A tryptophan on the face of a helix, with a tyrosine one turn along, is the landmark of the site we are looking at. Our target is an IDEAL domain-containing protein from Lactobacillales, and our binder is a 69-residue minibinder. Every structure and outcome here is a computer prediction, and none has been tested at the bench.

Here is the target: MFQPSLEDKKNFISWFVSNQALKRREALWILNYLLNHELLLKQVHFVERVDCTPKGMWFSTDKAPDESFYFYKSGARFNNPEQAFHDIRLNWKEECYIEMEFEDAYLTMVKFGILEKNPFYEEESSSNEEVHQALTEIQLSVLKQEILTQIDQALEKGNQELFIKLTEQLKELEK

And here is the starting binder: SFEDLSEDEQILLLEDLQFLPDMAEWGKIARENGLTEEFKEMFDFFKSGMAPDNPFLKEAFEKLEKRFQ

In silico complex, binder last:
Amino acid sequence: MFQPSLEDKKNFISWFVSNQALKRREALWILNYLLNHELLLKQVHFVERVDCTPKGMWFSTDKAPDESFYFYKSGARFNNPEQAFHDIRLNWKEECYIEMEFEDAYLTMVKFGILEKNPFYEEESSSNEEVHQALTEIQLSVLKQEILTQIDQALEKGNQELFIKLTEQLKELEK
Amino acid sequence: SFEDLSEDEQILLLEDLQFLPDMAEWGKIARENGLTEEFKEMFDFFKSGMAPDNPFLKEAFEKLEKRFQ
Repeated sequence: MFQPSLEDKKNFISWFVSNQALKRREALWILNYLLNHELLLKQVHFVERVDCTPKGMWFSTDKAPDESFYFYKSGARFNNPEQAFHDIRLNWKEECYIEMEFEDAYLTMVKFGILEKNPFYEEESSSNEEVHQALTEIQLSVLKQEILTQIDQALEKGNQELFIKLTEQLKELEK
Repeated sequence: SFEDLSEDEQILLLEDLQFLPDMAEWGKIARENGLTEEFKEMFDFFKSGMAPDNPFLKEAFEKLEKRFQ
């Protein structure tokens, strides 16, 4: 079973806090805390659909500040980062799941090697998972086609450096 | 006492204690840049989650509070 390394999780969080603009500062404080606490970070799993998990946090860069962070526990949703921080520390033996919403989140997290399959998808929600997978496949297909188009353009214009870079990007997507 | 903590509890405490010098440096930087209230809010956030359940951390936060008065 695939399990991301601690170093890959650190690299992703470090990249995220440096390259994305969280609108809720307490969410940023929680991420920095995790970055410095390997014992806790080992129990952190990056997934899609954190709302299905027993305990997790949802972070977003695209929402208003008061809608950009949620804590999920035992089927309930809370808009309180302090509560999440207290729970993570108090219940440090429990696994914690994180879902991130930002531009190109899926492909980025796959490239960092940290995105895991969510083990808490229920069979009764399998039709939703099938729709999500189909949308993801369509998005990947569109991205691959865009890269192929840019490769053709680079060849037509004789831009060898761009051609090599785009070919490498295509290979990463097909892995 | 520290020796009475489990191995994982010792690790978490040590990670917390190593985190605190960074917070002290943030306080110095905040004062130099006129961000004392922002720092205090961050300090209180971490204190509320770290200090109540650990006497070693409670003492450490009390020492840090004195340094920033």

That landmark is the target's Trp29 and Tyr33. Together with its Phe85, they form an aromatic patch, covered by Phe45, Phe46 and Met50 of the binder's second helix. The binder's first helix passes the target's His37 and reaches Leu39, Leu40 and Trp92, while the binder's Asp16 pairs with the target's Arg89. All substitutions are in the binder, and the starting design is our first running best.

## Round 1

We begin with Glu9Leu, Phe19Tyr, Glu38Asp and Phe45Tyr, and the variant is predicted to associate far less readily than the running best. No reliable binding arrangement emerges. The binder's Phe45 normally nestles among the target's Trp29, Ile30, Pro81 and Phe85, where an added hydroxyl may be costly to bury, though we cannot single it out.

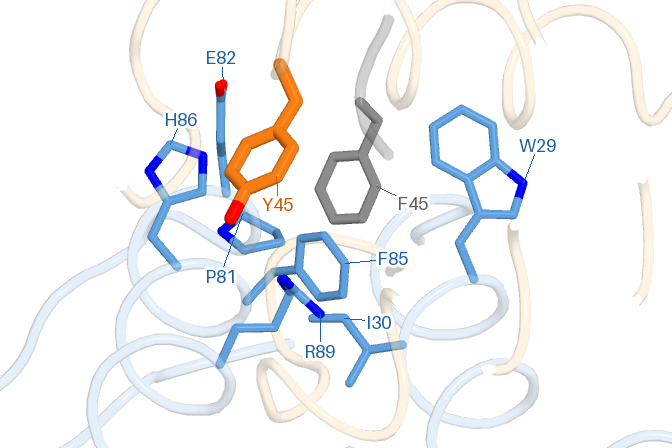
Phe45Tyr, overlaid on the earlier design's pose near the target's Trp29, Ile30 and Phe85, with the old side chain gray, the new one orange and target residues blue. Throughout, dashed lines are the polar contacts of just the one model drawn; the description keeps to bonds found in a majority of the models.

## Round 2

With Asp16Pro, Phe19Trp, Asp22Gln and Glu41Asp, computed affinity declines sharply. Proline gives up Asp16's hydrogen bonds to the target's Tyr33 and His37 and its salt bridge with Arg89, and it tends to disrupt helices. The other new side chains keep their predecessors' contacts, so proline is the likeliest cause.

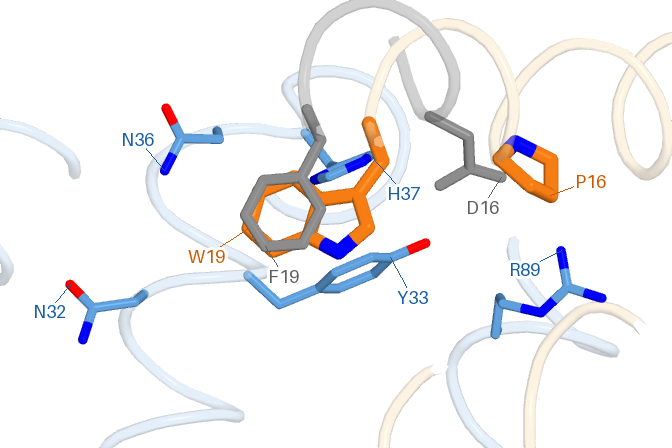
Phe19Trp and Asp16Pro beside the target's Tyr33, His37 and Arg89.

## Round 3

When Leu12Val, Asp16Gln, Met42Trp and Phe46Trp are introduced, the modelled complex is much weaker. Its geometry is uncertain, so we reason from the old contacts. The binder's Met42 and Phe46 both lie against the target's Trp29, and two tryptophans may crowd that space. Glutamine also lacks Asp16's charge.

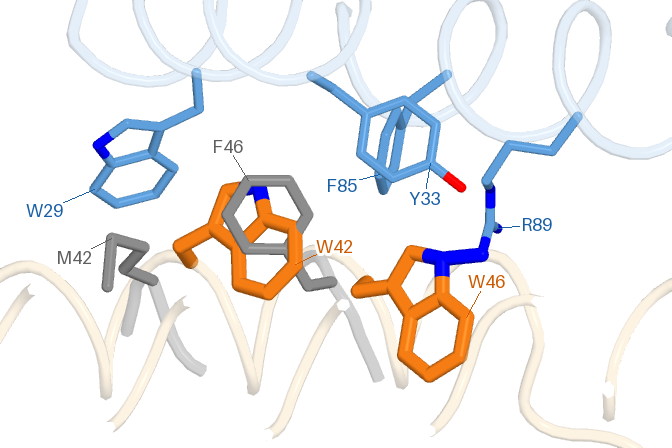
Phe46Trp and Met42Trp with the target's Trp29, Tyr33 and Phe85.

## Round 4

In the variant with Phe19Thr, Phe46Tyr, Gly49Tyr and Met50Asp, predicted recognition of the target is far poorer. We get no dependable placement. Aspartate puts a charge where methionine touched the target's Tyr33 and Phe85, and threonine removes a ring from beside its His37. Either could plausibly hurt.

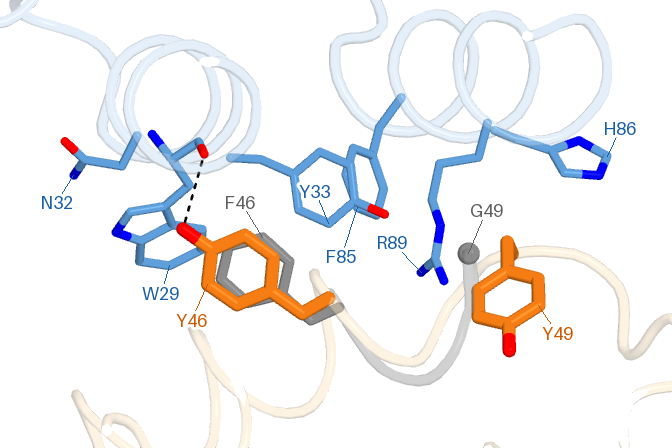
Phe46Tyr and Gly49Tyr near the target's Trp29, Phe85 and His86.

## Round 5

Now come Asp8Glu, Glu15Gln, Gly49Tyr and Asp53Ser, and predicted binding holds about level. The binder's Gln15 keeps the hydrogen bonds to the backbone of the target's Glu38 and Leu39, without putting a negative charge near that glutamate. Tyr49 settles against the target's Glu82, Phe85 and His86, and Ser53 hydrogen-bonds to its Arg89.

But the binder's position 8 loses the target's Leu39, and Phe45 slips away from the target's Ile30 and Pro81. Gains and losses may cancel, and we keep the starting design.

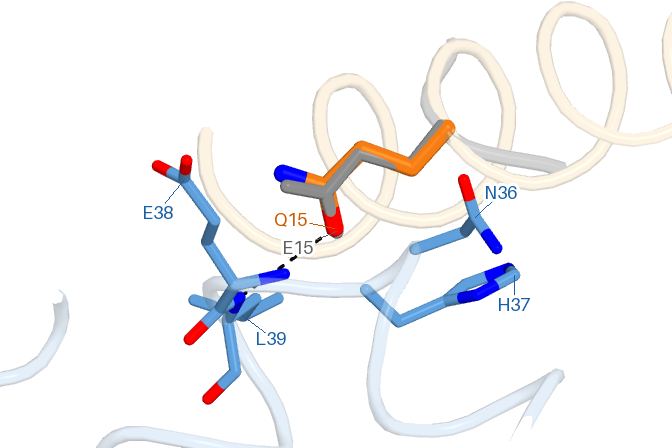
Glu15Gln beside the target's His37, Glu38 and Leu39.

## Round 6

What Glu9Ser, Phe19Arg, Glu41Arg and Phe46Leu do, basically, is cut predicted binding drastically. The binder finds no convincing position. Its Glu41 formed a salt bridge with the target's Arg25, so arginine there could turn attraction into repulsion. Two aromatic rings leave the interface as well.

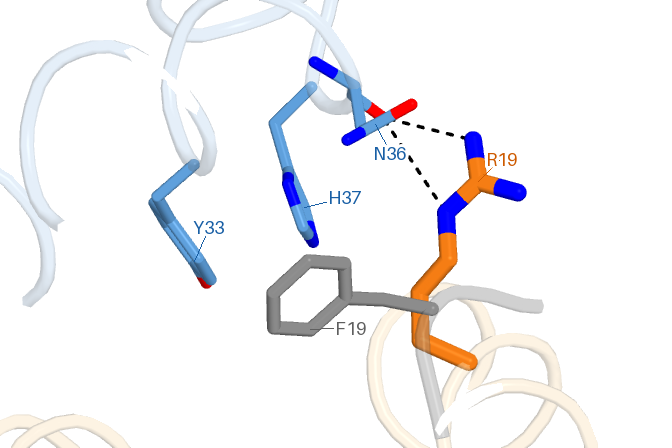
Phe19Arg with the target's Tyr33, Asn36 and His37.

## Round 7

Carrying Glu9His, Phe46Leu, Gly49Asp and Met50Asp, the binder is expected to associate much less readily. How it would sit is unresolved. Leucine offers the target's aromatic patch less surface than phenylalanine, and the new aspartates would lie near the target's Phe85 and acidic Glu82, probably an unwelcoming spot for them.

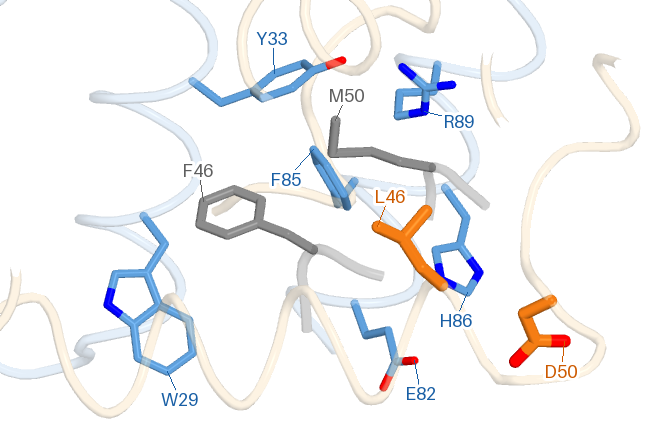
Phe46Leu and Met50Asp, overlaid on the earlier design's pose by the target's Trp29, Tyr33 and Phe85.

## Round 8

For Leu12Ala, Glu15Asp, Glu41Leu and Ser48Gly, affinity in silico falls steeply. Alanine still touches the target's Trp92, but not Leu39 or Leu40. Aspartate, one carbon shorter than glutamate, misses the backbone hydrogen bonds. Links to the target's Arg25 and Glu82 also vanish, and a new salt bridge from the binder's Asp8 to the target's Lys93 apparently cannot compensate.

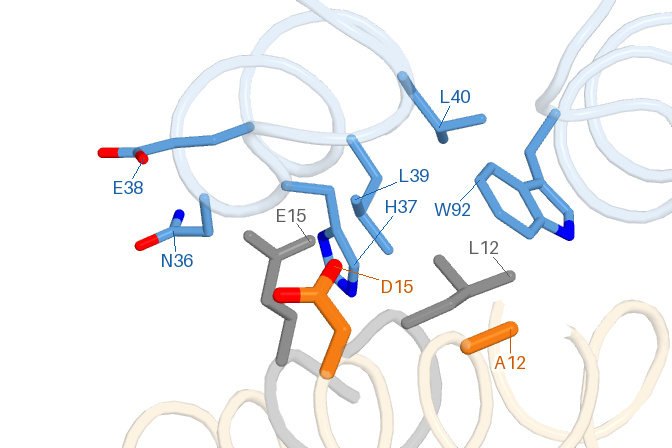
Glu15Asp and Leu12Ala near the target's His37, Leu39, Leu40 and Trp92.

## Round 9

Introduce Leu12Val, Glu15Phe, Asp16Glu and Glu38Thr, and the predicted complex is far weaker, with no trustworthy structure. Phenylalanine's side chain cannot make Glu15's hydrogen bonds. Glutamate keeps Asp16's charge, but its length may misalign it with the target's Tyr33, His37 and Arg89.

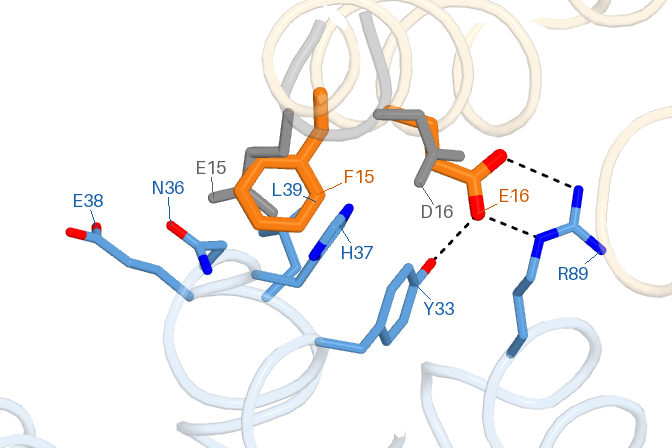
Glu15Phe and Asp16Glu with the target's Tyr33, His37 and Arg89.

## Round 10

With Leu12Phe, Met23Leu, Ser48Lys and Asp53Ser, modelled recognition is better. Phenylalanine keeps leucine's contacts with the target's Leu39, Leu40 and Trp92 and reaches Arg89 too, suggesting a fuller fit in this mostly hydrophobic corner. Lysine turns a hydrogen bond with the target's Glu82 into a salt bridge. Ser53 again hydrogen-bonds to the target's Arg89, while Leu23 makes no lasting contact.

We cannot divide up the credit. All four go forward as the new running best.

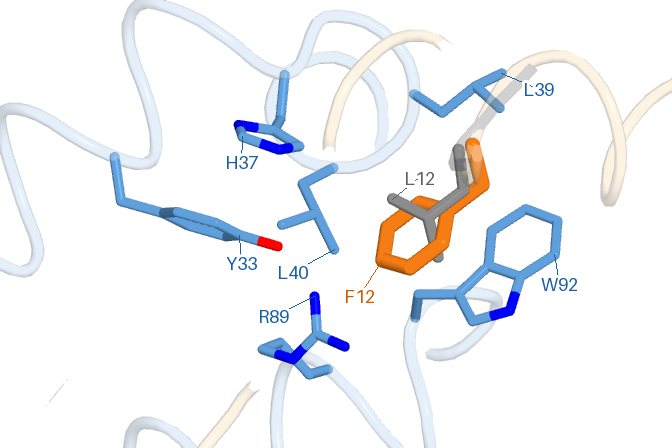
Leu12Phe among the target's Leu39, Leu40, Arg89 and Trp92.

## Round 11

Next are Asp8Tyr, Glu15Ser, Asp22His and Glu41Trp, and predicted binding worsens. There are new contacts: Tyr8 with the target's Leu39, His22 with its Asn36 through a hydrogen bond, and Trp41 with its Trp29. Yet serine drops the backbone hydrogen bonds, and tryptophan drops the salt bridge to the target's Arg25. Those polar losses may outweigh the gains.

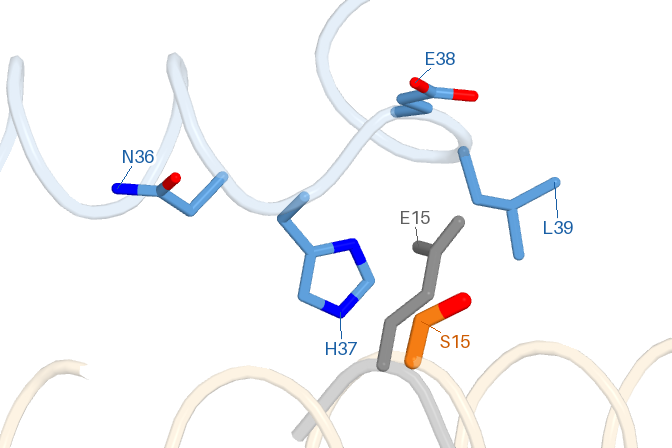
Glu15Ser beside the target's His37, Glu38 and Leu39.

## Round 12

Together, Asp16Asn, Glu41Gln, Phe45Asn and Phe46Leu greatly reduce computed binding. No well-defined complex forms. The charges that paired with the target's Arg89 and Arg25 are neutralized, and both rings on its Trp29 are gone, which probably leaves little to anchor the binder.

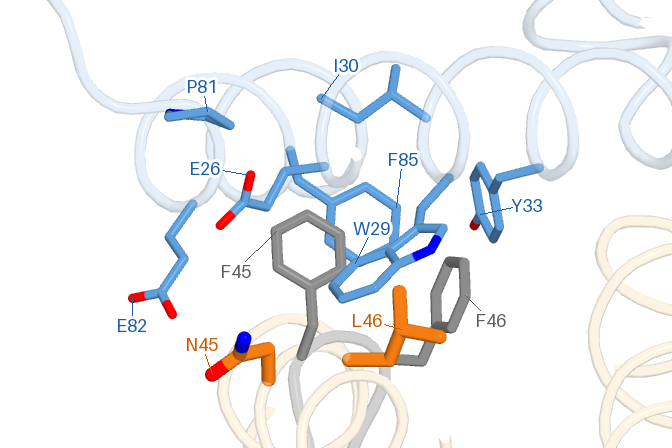
Phe45Asn and Phe46Leu, overlaid on the earlier design's pose at the target's Trp29, Tyr33 and Phe85.

## Round 13

The Phe12Leu, Glu15Val, Phe19Val and Phe45Leu variant is predicted to associate far less readily, and its placement is unclear. Leucine at 12 only restores the starting residue. The others are all hydrophobic too, so greasiness alone seems insufficient: valine lacks Glu15's hydrogen bonding, and smaller side chains may not replace the rings at 19 and 45.

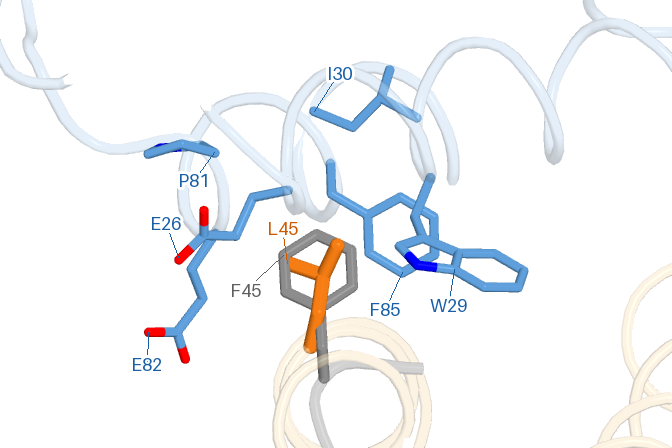
Phe45Leu facing the target's Trp29, Ile30 and Phe85.

## Round 14

With Glu9Arg, Glu15His, Lys48Arg and Met50Phe, calculated affinity drops a long way. Arg9 only grazes the target's Trp92, Arg48 keeps the salt bridge to its Glu82, and Phe50 keeps methionine's partners. Histidine loses the backbone hydrogen bonds, and the binder's Phe19 leaves the target's His37. That may contribute, though the contacts hardly explain so large a drop.

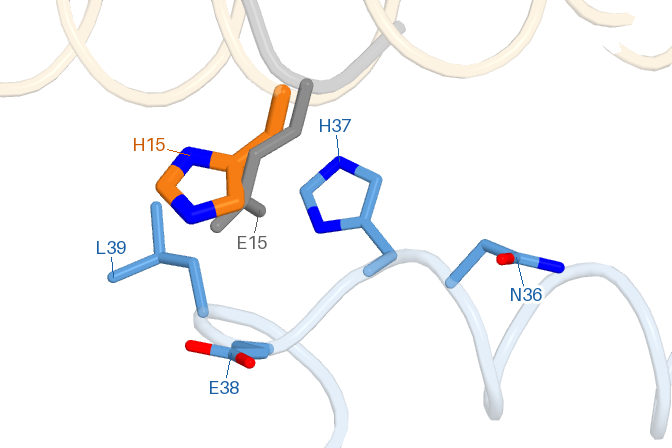
Glu15His with the target's His37, Glu38 and Leu39.

## Round 15

When Glu9Ile, Phe12Ile, Glu15Asp and Gly49Ala go in, the modelled complex is much weaker. Ile9 has no stable partner, and Ala49 touches the target's Phe85 but loses the backbone hydrogen bond to its Arg89. Ile12 reaches only the target's Trp92, and Asp15 again misses the target's backbone. As in round 8, too little reach at 12 and 15 is a reasonable suspect.

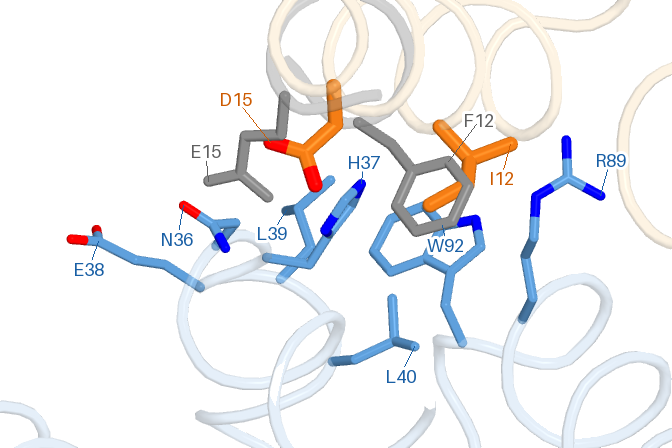
Phe12Ile and Glu15Asp near the target's His37, Leu39, Leu40 and Trp92.

## Round 16

With Glu9Ala, Glu15Asn, Asp22Glu and Phe45Arg, expected recognition is far poorer. The binder has no credible resting place. Arginine might pair with the target's nearby Glu26 or Glu82, but it would also push a charge between Trp29 and Phe85, which seems a poor trade for a phenyl ring.

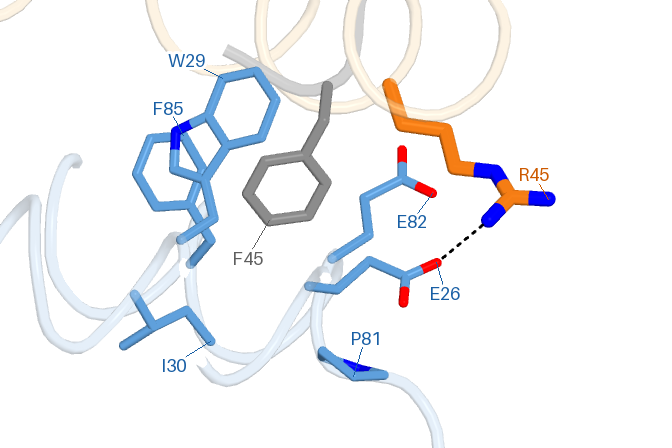
Phe45Arg among the target's Glu26, Trp29, Glu82 and Phe85.

## Round 17

This time we have Glu15Gln, Asp22Leu, Lys28Glu and Gly49Tyr, and predicted binding improves. Glutamine has glutamate's length, preserving the backbone hydrogen bonds while removing the like charge near the target's Glu38. Tyrosine lies against the target's Glu82, Phe85 and His86, hydrogen-bonds to Glu82, and keeps the backbone bond to Arg89. Leucine rests on the target's Asn36, which aspartate only brushed, while Glu28 makes no regular contact.

Gln15 and Tyr49 also appeared in round 5 without a net gain, so their benefit may depend on their company. All four substitutions join the running best.

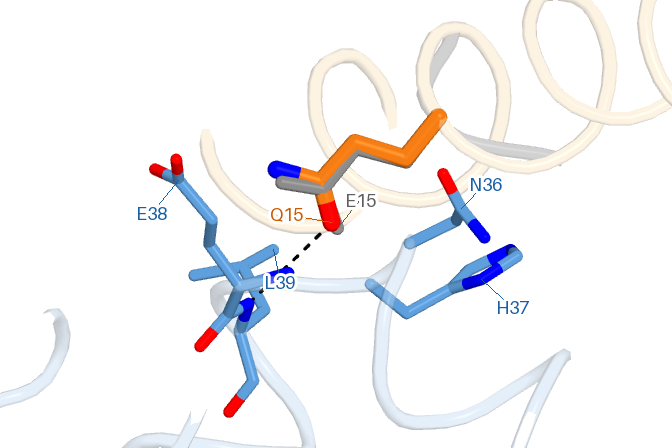
Glu15Gln next to the target's His37, Glu38 and Leu39.

## Round 18

What Glu9Asp, Phe12Lys, Glu38Leu and Ser53Pro do is reduce predicted binding. Asp9 only skims the target's Trp92, and the binder's Leu38 gains contact with the target's Arg25. Lysine hydrogen-bonds to the backbone of the target's Arg89, but brings a like charge close to it and loses Leu40. Proline gives up serine's hydrogen bond to that same arginine. The changes around it plausibly account for the decline.

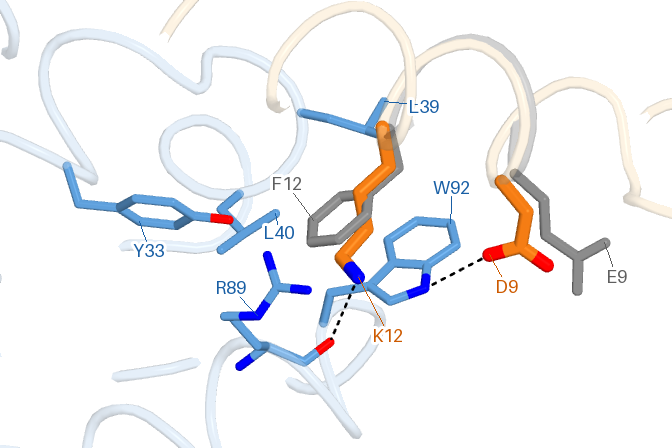
Phe12Lys and Glu9Asp near the target's Leu39, Arg89 and Trp92.

## What this target wants

The best design overall comes from round 17 and combines its substitutions with those of round 10. It has a confidently modelled interface and is predicted to bind better than the start.

Its sequence is: SFEDLSEDEQIFLLQDLQFLPLLAEWGEIARENGLTEEFKEMFDFFKKYMAPSNPFLKEAFEKLEKRFQ

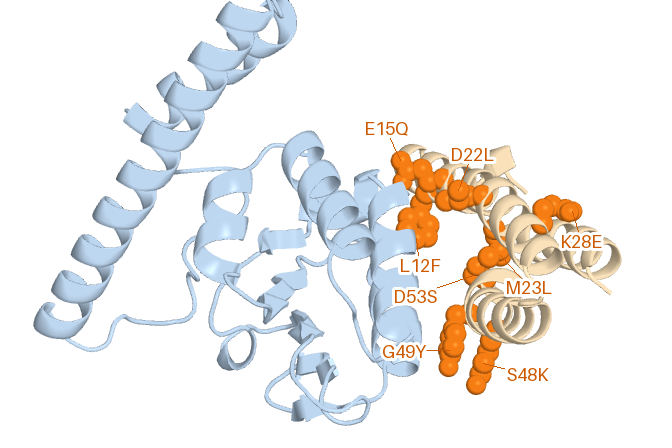
The final complex, target pale blue and binder pale orange, with side chains that differ from the start as orange spheres.

Because substitutions always came in groups, advice on single positions is inference. The predictions favor a hydrophobic center on the target's Trp29, Tyr33 and Phe85, supplied by the binder's Phe45, Phe46, Met42 and Met50, with Phe19 alongside. Every variant that changed any of these fared far worse. They also favor a large hydrophobic side chain at binder position 12, with phenylalanine spanning the target's Leu39, Leu40 and Trp92.

Around that center, the predictions favor well-matched polar groups. Keep the binder's Asp16 for the target's Tyr33, His37 and Arg89, and Glu41 for its Arg25. Position 15 calls for glutamine or glutamate, able to hydrogen-bond to the backbone of the target's Glu38 and Leu39. At the rim, the binder's Lys48 and Tyr49 suit the target's Glu82, Ser53 suits its Arg89, and Leu22 covers its Asn36.

What the predictions argue against is putting charge into the hydrophobic patches, shrinking position 12 or 15, placing proline at 16, and trading salt bridges or hydrogen bonds for extra bulk.